The target is a DUF6471 domain-containing protein from Campylobacterota, and the sequence shown may be a single domain of it. The binder is an antibody Fv, whose heavy chain (HC) and light chain (LC) are each numbered sequentially.

Target sequence: MNKEEVTKHVKQVIKMEMLKKDINFVELRKMMEEKGYNYSLDAIRQKVGRGTYDARFLFEFTDSLDLDVKFVDKE

Starting Fv: VH: QVQLQQSGPELVRPGVSVKISCKGSGYDIALYSTHWVKQSHAESLEWIGVILPDIDLSNYNQKFKDKATMTVDISSSTAYLELARLTSEDSAIYYCAREIGLTERGLYWGQGTLVTVSS VL: DIVMTQTPKFLLVSAGDKVTITCKASQSVNNYLTWYQQKPGQSPKLLIYYASNRYTGVPDRFTGSGYGTDFTFTISTVQAEDLAVYFCQQAYSLPNTFGGGTKVEIK

Backbone model:
């Protein structure tokens, strides 16, 4: 994958989980605040929209949605 | 308060396309998911897809990926389902539905749009 | 896709009877299971969400239970206005698949 393809994939990881749970950015901000992760709405939109968020943000996101991160081998 | 008003019934010939509208009132359509469901007969519900404008994402049931196109016009608070190259198998009632809230998981359904494809 | 197997397909009952409908998922959907009622000529209406929570205004004769793959919907004392088709739907993964429906008729 080139850089653009990686970035698209990174955006889709978060957005697809939001879509499965019917969560918009306003709701995501509230869920993150409840876990002590304080971001402005604009900051969350930019991090997800750029697809360049760091690993800390990813784990804060998954913690807020009660998700675990697992690595599985490709078949 | 929240209301989903769908366009009226369609009687069409095979091979044409139709575009069904779903006007949502009492809420901001950009912030809520809109789902589409096909009912071929009384005991056959099939999920077509979901669109959420706020995150700029939609997802289709693979069965409908070449048949259906979902869009939302935020300024008119209207969701659309376009069905391409209709056949008799596309004759059904089509529903739009909206997620009911943040803490509850379930759908409010529009009244349905009957599509009849004459042979 | 997660297959939802709903049984029975049809029930003919008397007013006051207990109705029991089951849905089985081909893989776990946790508690992301909803129940809908569709009366003749109407669109579906939400009854139960998260497997067991009654939606606002739903009478307490309607109950749901289950977790994982096996789910049960019950009408404790069925009434004439409960004549409808009932559907389960999983909301765990996309596509959000439905059960095949159960038609309940009152004699």
């Amino acid at each position: 994958m080139n850089k653009e393809e990686v970035t698209k994939h990174v955006k889709q990881v978060i957005k697809m989980e939001m879509l499965k749970k019917d969560i918009n950015f306003v709701e995501l901000r509230k869920m993150m605040e409840e876990k002590g992760y304080n971001y402005s709405l604009d900051a969350i939109r930019q991090k997800v929209g750029r697809g360049t968020y760091d690993a800390r943000f990813l784990f804060e996101f998954t913690d807020s949605l009660d998700l675990d991160v697992k690595f599985v081998d490709k078949e | 308060q929240v209301q989903l008003q769908q366009s009226g019934p369609e009687l069409v010939r095979p091979g044409v396309s139709v575009k069904i509208s779903c006007k949502g009132s009492g809420y901001d359509i950009a912030l809520y998911s809109t789902h589409w469901v096909k009912q071929s007969h009384a005991e056959s519900l099939e999920w077509i897809g979901v669109i959420l404008p706020d995150i700029d994402l939609s997802n289709y049931n693979q069965k409908f990926k070449d048949k259906a196109t979902m869009t939302v016009d935020i300024s008119s608070s209207t969701a659309y389902l376009e069905l391409a190259r209709l056949t008799s198998e596309d004759s059904a009632i089509y529903y739009c539905a909206r997620e009911i809230g943040l803490t509850e998981r379930g759908l409010y359904w529009g009244q349905g749009t009957l599509v009849t494809v004459s042979s | 896709d997660i297959v939802m197997t709903q049984t029975p397909k049809f029930l003919l009952v008397s007013a006051g009877d207990k109705v029991t409908i089951t849905c089985k998922a081909s893989q776990s959907v946790n508690n992301y299971l909803t129940w809908y009622q569709q009366k003749p000529g109407q669109s579906p209406k939400l009854l139960i969400y998260y497997a067991s929570n009654r939606y606002t205004g739903v009478p307490d004769r309607f109950t749901g239970s289950g977790y994982g793959t096996d789910f049960t919907f019950t009408i404790s004392t069925v009434q004439a206005e409960d004549l409808a088709v009932y559907f389960c739907q999983q909301a765990y993964s996309l596509p959000n698949t439905f059960g095949g429906g159960t038609k309940v008729e009152i004699k």

The site runs from a helical stretch of the target (Lys15, Met16, Met18, Leu19, Lys20, Lys21) through a loop (Asp22, Ile23, Asn24) to the helical residues Phe25, Glu27 and Arg45. Every structure and outcome here is a computed view of the interface, not a laboratory result. Each mutant is made from and compared with the template, the best design up to that point.

## Mutant 1: HC L57A

As a variant of the starting template, HC L57A is predicted to be a stronger binder. In CDR-H2, Leu57 lies against target Lys15, Met16 and Leu19, whereas alanine keeps only Lys15. HC Asn59 now reaches target Met16, and HC Ile55 trades target Leu19 for Asn24. The smaller side chain probably lets the loop settle more comfortably against the helix. This mutant becomes the template.

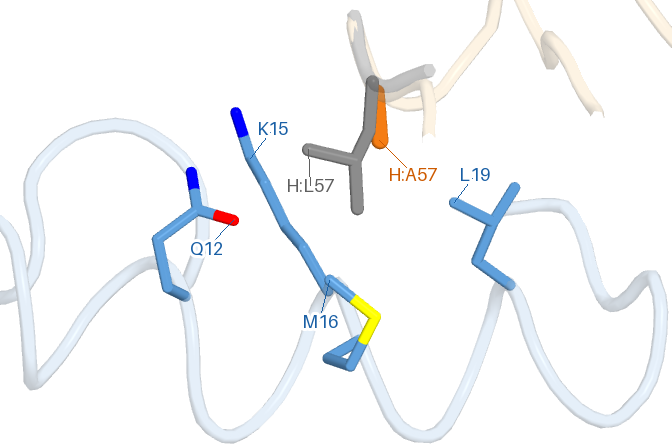
HC L57A near target Lys15, Met16 and Leu19, with the old side chain gray, the new one orange and target residues blue. These views use one predicted model apiece and draw its polar contacts as dashes; some don't hold up in repeat predictions, and the text doesn't count them.

## Mutant 2: HC L52T

Where HC L52T is made, predicted affinity falls sharply. Leu52, in CDR-H2, rests against target Asn24, and with threonine the Fv cannot be placed reliably on the target. A shorter, more polar side chain may leave a gap or fail to support the loop. Leucine stays.

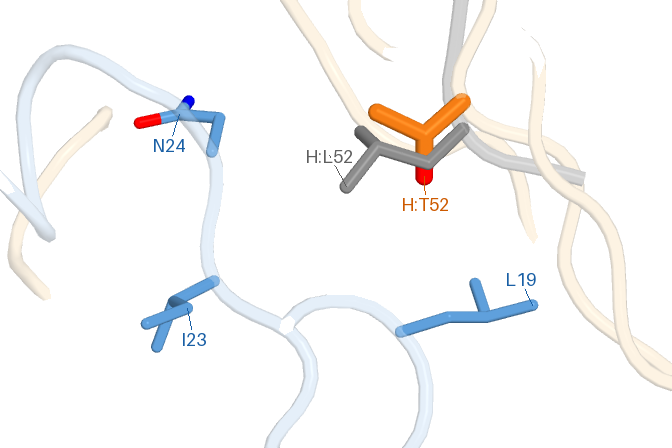
HC L52T with target Leu19, Ile23 and Asn24.

## Mutant 3: HC V50I + L102I

After HC V50I + L102I, the modelled Fv holds the target about as tightly as the template does. Position 50 in CDR-H2 still meets target Leu19, and position 102 in CDR-H3 still meets target Glu27. HC Leu52 and Ile55 gain contact with Leu19, and the HC Asp56 backbone hydrogen-bonds to target Lys15, but these additions bring no net advantage. The conservative pair is not carried forward.

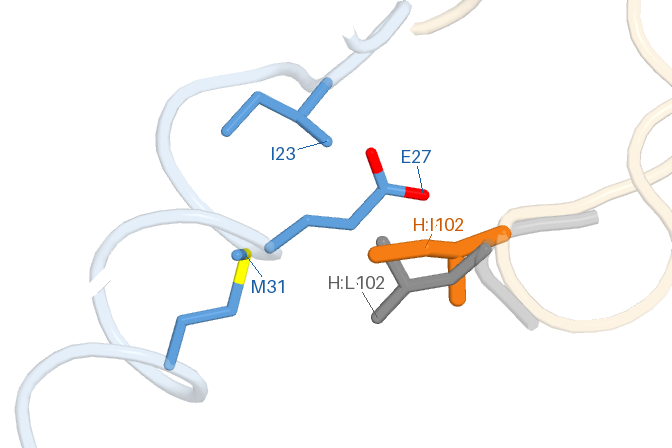
HC L102I with target Ile23, Glu27 and Met31.

## Mutant 4: HC I55P

HC I55P is predicted to be a far weaker binder than the template. Ile55, in CDR-H2, lies against target Met18, Asn24 and Phe25. Proline keeps the backbone hydrogen bond to target Lys15 but meets Gly49 instead, and the whole pose shifts. HC Leu31 and Tyr32 find new contacts, while HC Ser33 loses its hydrogen bond to target Asp22. The compact ring probably cannot fill the space isoleucine occupies, so isoleucine is retained.

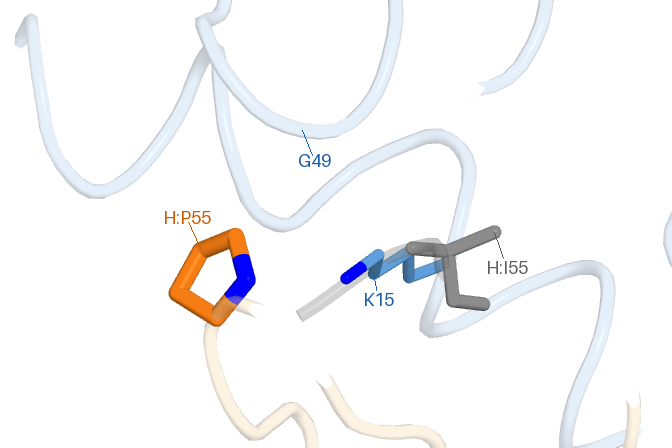
HC I55P with target Lys15 and Gly49, the old binder laid onto the new pose.

## Mutant 5: HC S58N + L102F

With HC S58N + L102F, computed affinity drops steeply. In the template, Ser58 of CDR-H2 only grazes target Leu19, and Leu102 leans on target Glu27. The mutant yields no dependable pose. Both side chains grow, so crowding is plausible, but neither can be singled out. The template is unchanged.

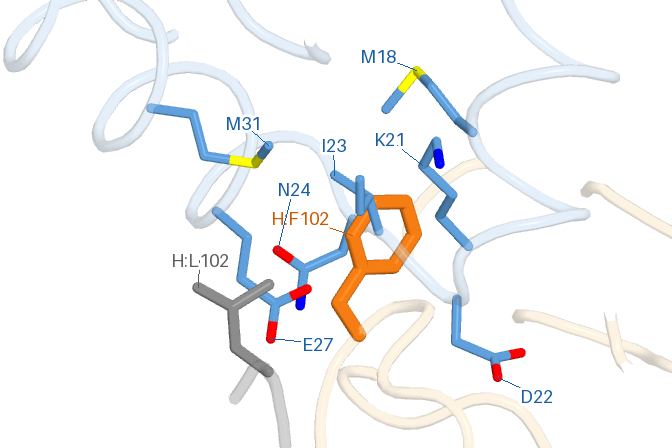
HC L102F laid onto the earlier design's pose, with target Lys21, Asp22, Ile23 and Glu27.

## Mutant 6: HC R105N

After HC R105N, the Fv is expected to hold the target much more loosely than the template does. Arg105, in CDR-H3, hydrogen-bonds to the backbone of target Lys20 and lies along Lys21. With asparagine, the binding geometry becomes uncertain. Lost reach may matter, as may the loss of positive charge near target Asp22. Arginine is kept.

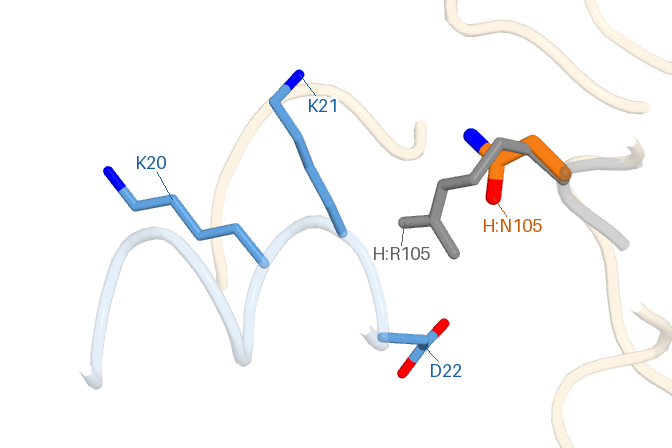
HC R105N laid onto the earlier design's pose, with target Lys20, Lys21 and Asp22.

## Mutant 7: LC A91R

LC A91R binds more strongly than the template in the prediction. Ala91, in CDR-L3, scarcely reaches target Lys20, whereas arginine forms a salt bridge with target Asp22. HC Ile55 also regains target Leu19. HC Arg105 gives up its hydrogen bond to Lys20, so that bond is evidently dispensable here. Pairing the target's carboxylate with a positive charge is the likely benefit, and this mutant becomes the template.

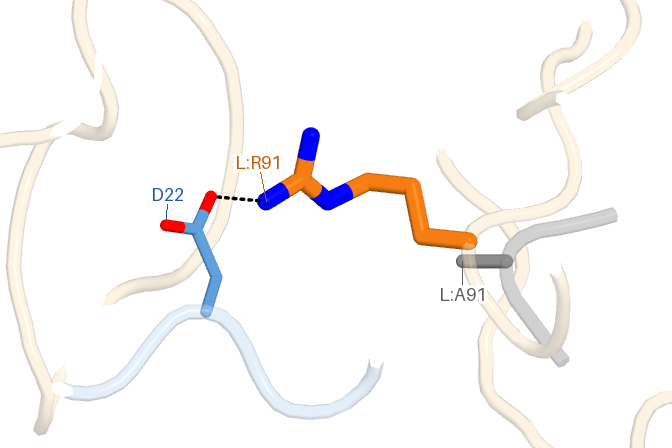
LC A91R with target Asp22.

## Mutant 8: HC E99I + LC N96R

Where HC E99I + LC N96R is made, predicted affinity climbs. Glu99, in CDR-H3, holds a negative charge close to target Asp22, and isoleucine keeps the contact without the repulsion. Asn96, in CDR-L3, has no consistent partner, but arginine forms a salt bridge with Asp22 and a hydrogen bond to the target Lys20 backbone.

Nearby, HC Ile100 gains target Ile23 and Asn24, and HC Gly101 bonds backbone to backbone with Asp22, while HC Leu102 leaves target Glu27. Both replacements suit an acidic partner, although their contributions cannot be separated. Both enter the template.

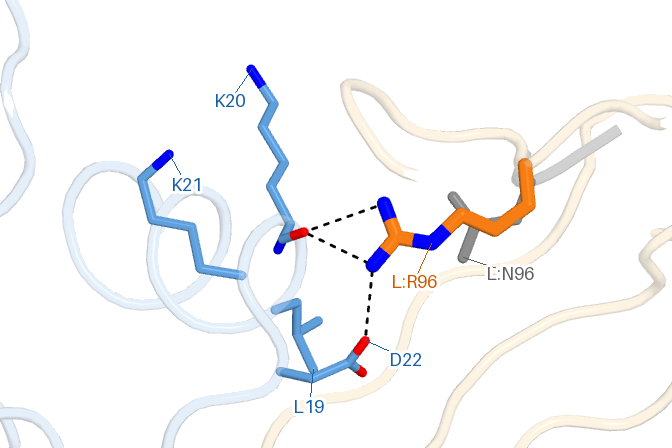
LC N96R with target Leu19, Lys20, Lys21 and Asp22.

## Mutant 9: HC L31Q + I55M

After HC L31Q + I55M, the modelled grip is looser than the template's. Position 31, in CDR-H1, keeps its backbone hydrogen bond to target Asn24. Met55 retains target Met18, Leu19 and Phe25 but no longer rests on Lys15 or Asn24. HC Asp54 also loses Asn24 and its hydrogen bond to the Phe25 backbone. Flexible methionine may seat the loop less well, though this pair does not isolate it. Neither replacement is kept.

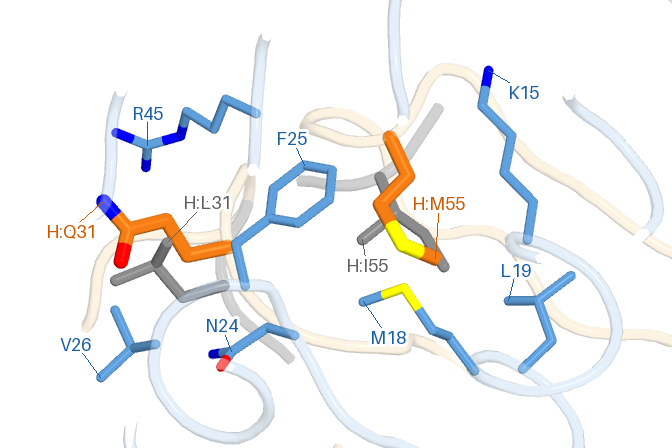
HC L31Q + I55M with target Lys15, Met18, Leu19, Asn24 and Phe25.

## Mutant 10: HC S33Q

As a variant of the template, HC S33Q is a weaker binder by prediction. Ser33, in CDR-H1, hydrogen-bonds to target Asp22. The longer glutamine bonds instead to the backbone of target Met18 and Ile23, and touches Leu19. Meanwhile HC His35 loses its hydrogen bond to Asp22, and HC Asp54 loses its hold on target Asn24 and Phe25. The new bonds apparently fail to repay this disturbance, and serine stays.

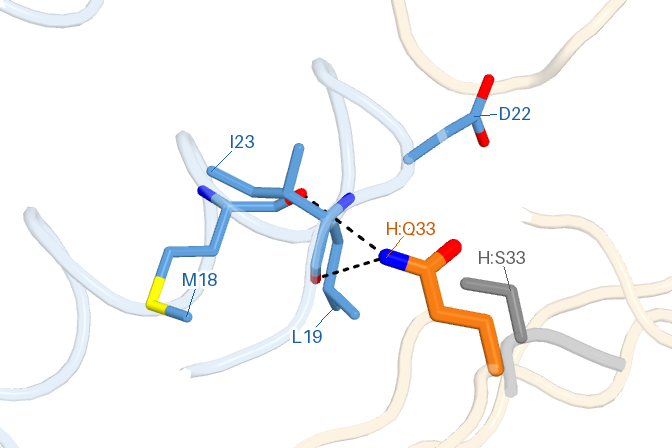
HC S33Q with target Met18, Leu19, Asp22 and Ile23.

## Mutant 11: HC D56R

With HC D56R, computed affinity is essentially preserved. Asp56, in CDR-H2, hydrogen-bonds to target Lys15 through its backbone, while arginine only brushes that residue. Tolerance of a charge reversal suggests that this side chain contributes little. The template stands.

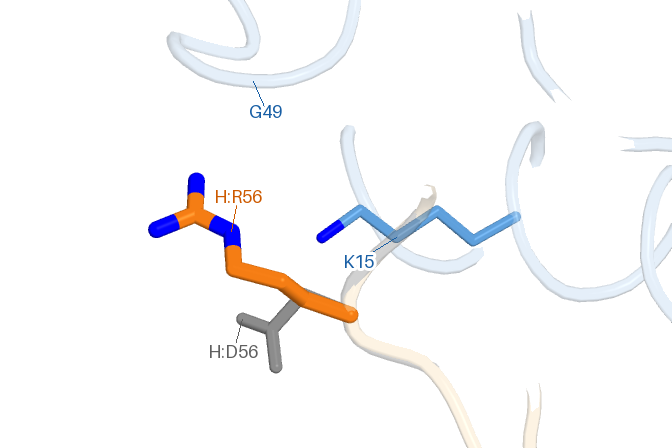
HC D56R with target Lys15 and Gly49.

## Mutant 12: HC I100E

After HC I100E, the Fv is expected to hold the target about as tightly as the template does. Ile100 lies against target Ile23 and Asn24, whereas glutamate only skims Asp22. HC Leu102 moves from target Lys21 to Glu27, and HC Leu52 leaves Asn24. The contacts do not explain why these losses cost so little. The replacement is not adopted.

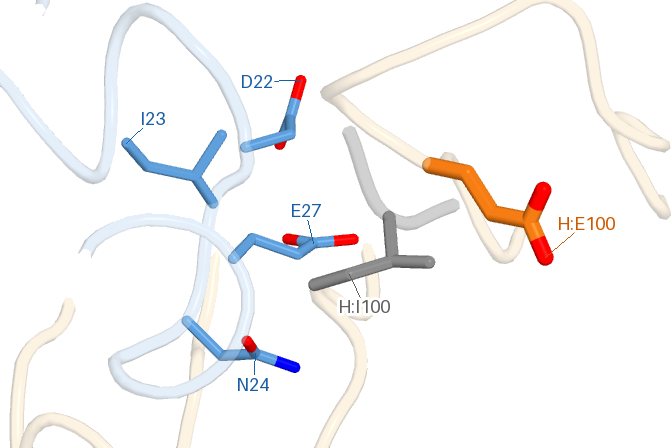
HC I100E with target Asp22, Ile23, Asn24 and Glu27.

## Mutant 13: HC I55F

HC I55F is predicted to be a much weaker binder than the template. Phenylalanine keeps target Lys15, Met18 and Phe25 but loses the contacts isoleucine makes with Leu19 and Asn24. HC Leu52 also parts from Asn24, and HC Ala57 from Lys15. The broad ring probably displaces its neighbors, which suggests that shape matters here as well as hydrophobicity. Isoleucine remains.

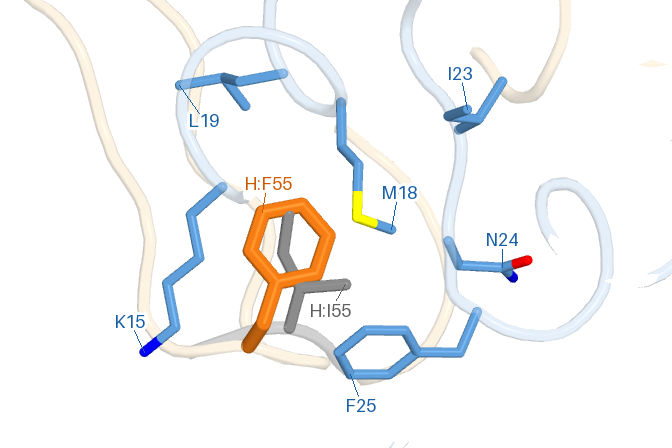
HC I55F with target Lys15, Met18, Leu19, Asn24 and Phe25.

## Mutant 14: HC L31K + I100D

Where HC L31K + I100D is made, predicted affinity is about the same. Lys31 keeps the backbone hydrogen bond to target Asn24, though its charge approaches the like charge of target Arg45. Asp100 gives up target Ile23 and Asn24 and finds no regular partner. As with glutamate, position 100 seems permissive. The pair is not carried forward.

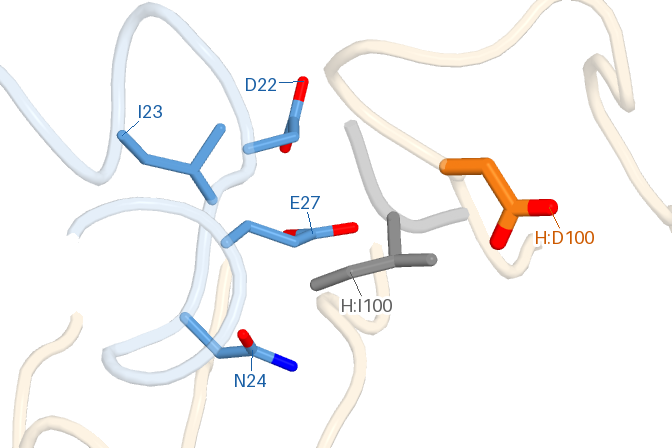
HC I100D with target Asp22, Ile23, Asn24 and Glu27.

## Mutant 15: HC S33D + I55L

After HC S33D + I55L, the modelled Fv holds the target more loosely than the template does. Asp33 replaces serine's hydrogen bond to target Asp22 with a like charge, and HC His35 loses its bond there too. Leu55 keeps most of isoleucine's contacts but not target Asn24, and HC Asp54 again releases Asn24 and Phe25. Repulsion and altered shape could each contribute. Neither replacement is adopted.

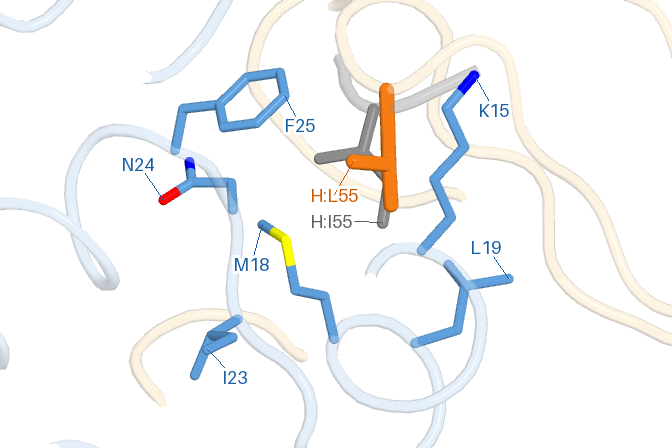
HC I55L with target Lys15, Met18, Leu19, Asn24 and Phe25.

## The resulting design

The best design is mutant 8, which carries HC L57A + E99I and LC A91R + N96R. It is predicted to bind far better than the starting Fv, and its interface is modelled with confidence.

Final Fv: VH: QVQLQQSGPELVRPGVSVKISCKGSGYDIALYSTHWVKQSHAESLEWIGVILPDIDASNYNQKFKDKATMTVDISSSTAYLELARLTSEDSAIYYCARIIGLTERGLYWGQGTLVTVSS VL: DIVMTQTPKFLLVSAGDKVTITCKASQSVNNYLTWYQQKPGQSPKLLIYYASNRYTGVPDRFTGSGYGTDFTFTISTVQAEDLAVYFCQQRYSLPRTFGGGTKVEIK

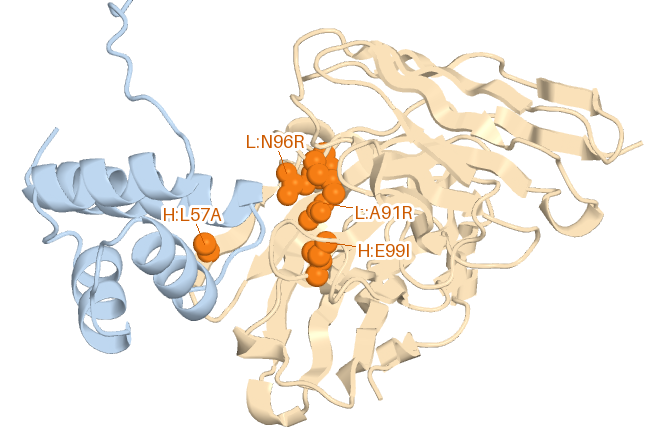
The whole final complex, with the target pale blue, the binder pale orange and side chains that differ from the start as orange spheres.

## What the target favors

The predictions favor surrounding target Asp22 with positive charges and hydrogen-bond donors: arginine at LC 91 and 96, a small serine at HC 33 and histidine at HC 35, with uncharged isoleucine at HC 99.

Along the target surface from Lys15 to Phe25, they favor closely fitted aliphatic side chains: isoleucine at HC 55, leucine at HC 52 and a small alanine at HC 57. HC Val50 and LC Leu94 help cover target Leu19. HC Asp54 pairs with target Arg45 and bonds to the Phe25 backbone. HC 31, 56 and 100 appear more tolerant, accepting charged replacements without gain.

The computed outcomes argue against acidic residues at HC 33 or 99, a longer side chain at HC 33, proline or an aromatic ring at HC 55, threonine at HC 52 and asparagine at HC 105. They also disfavor HC S58N + L102F as a pair.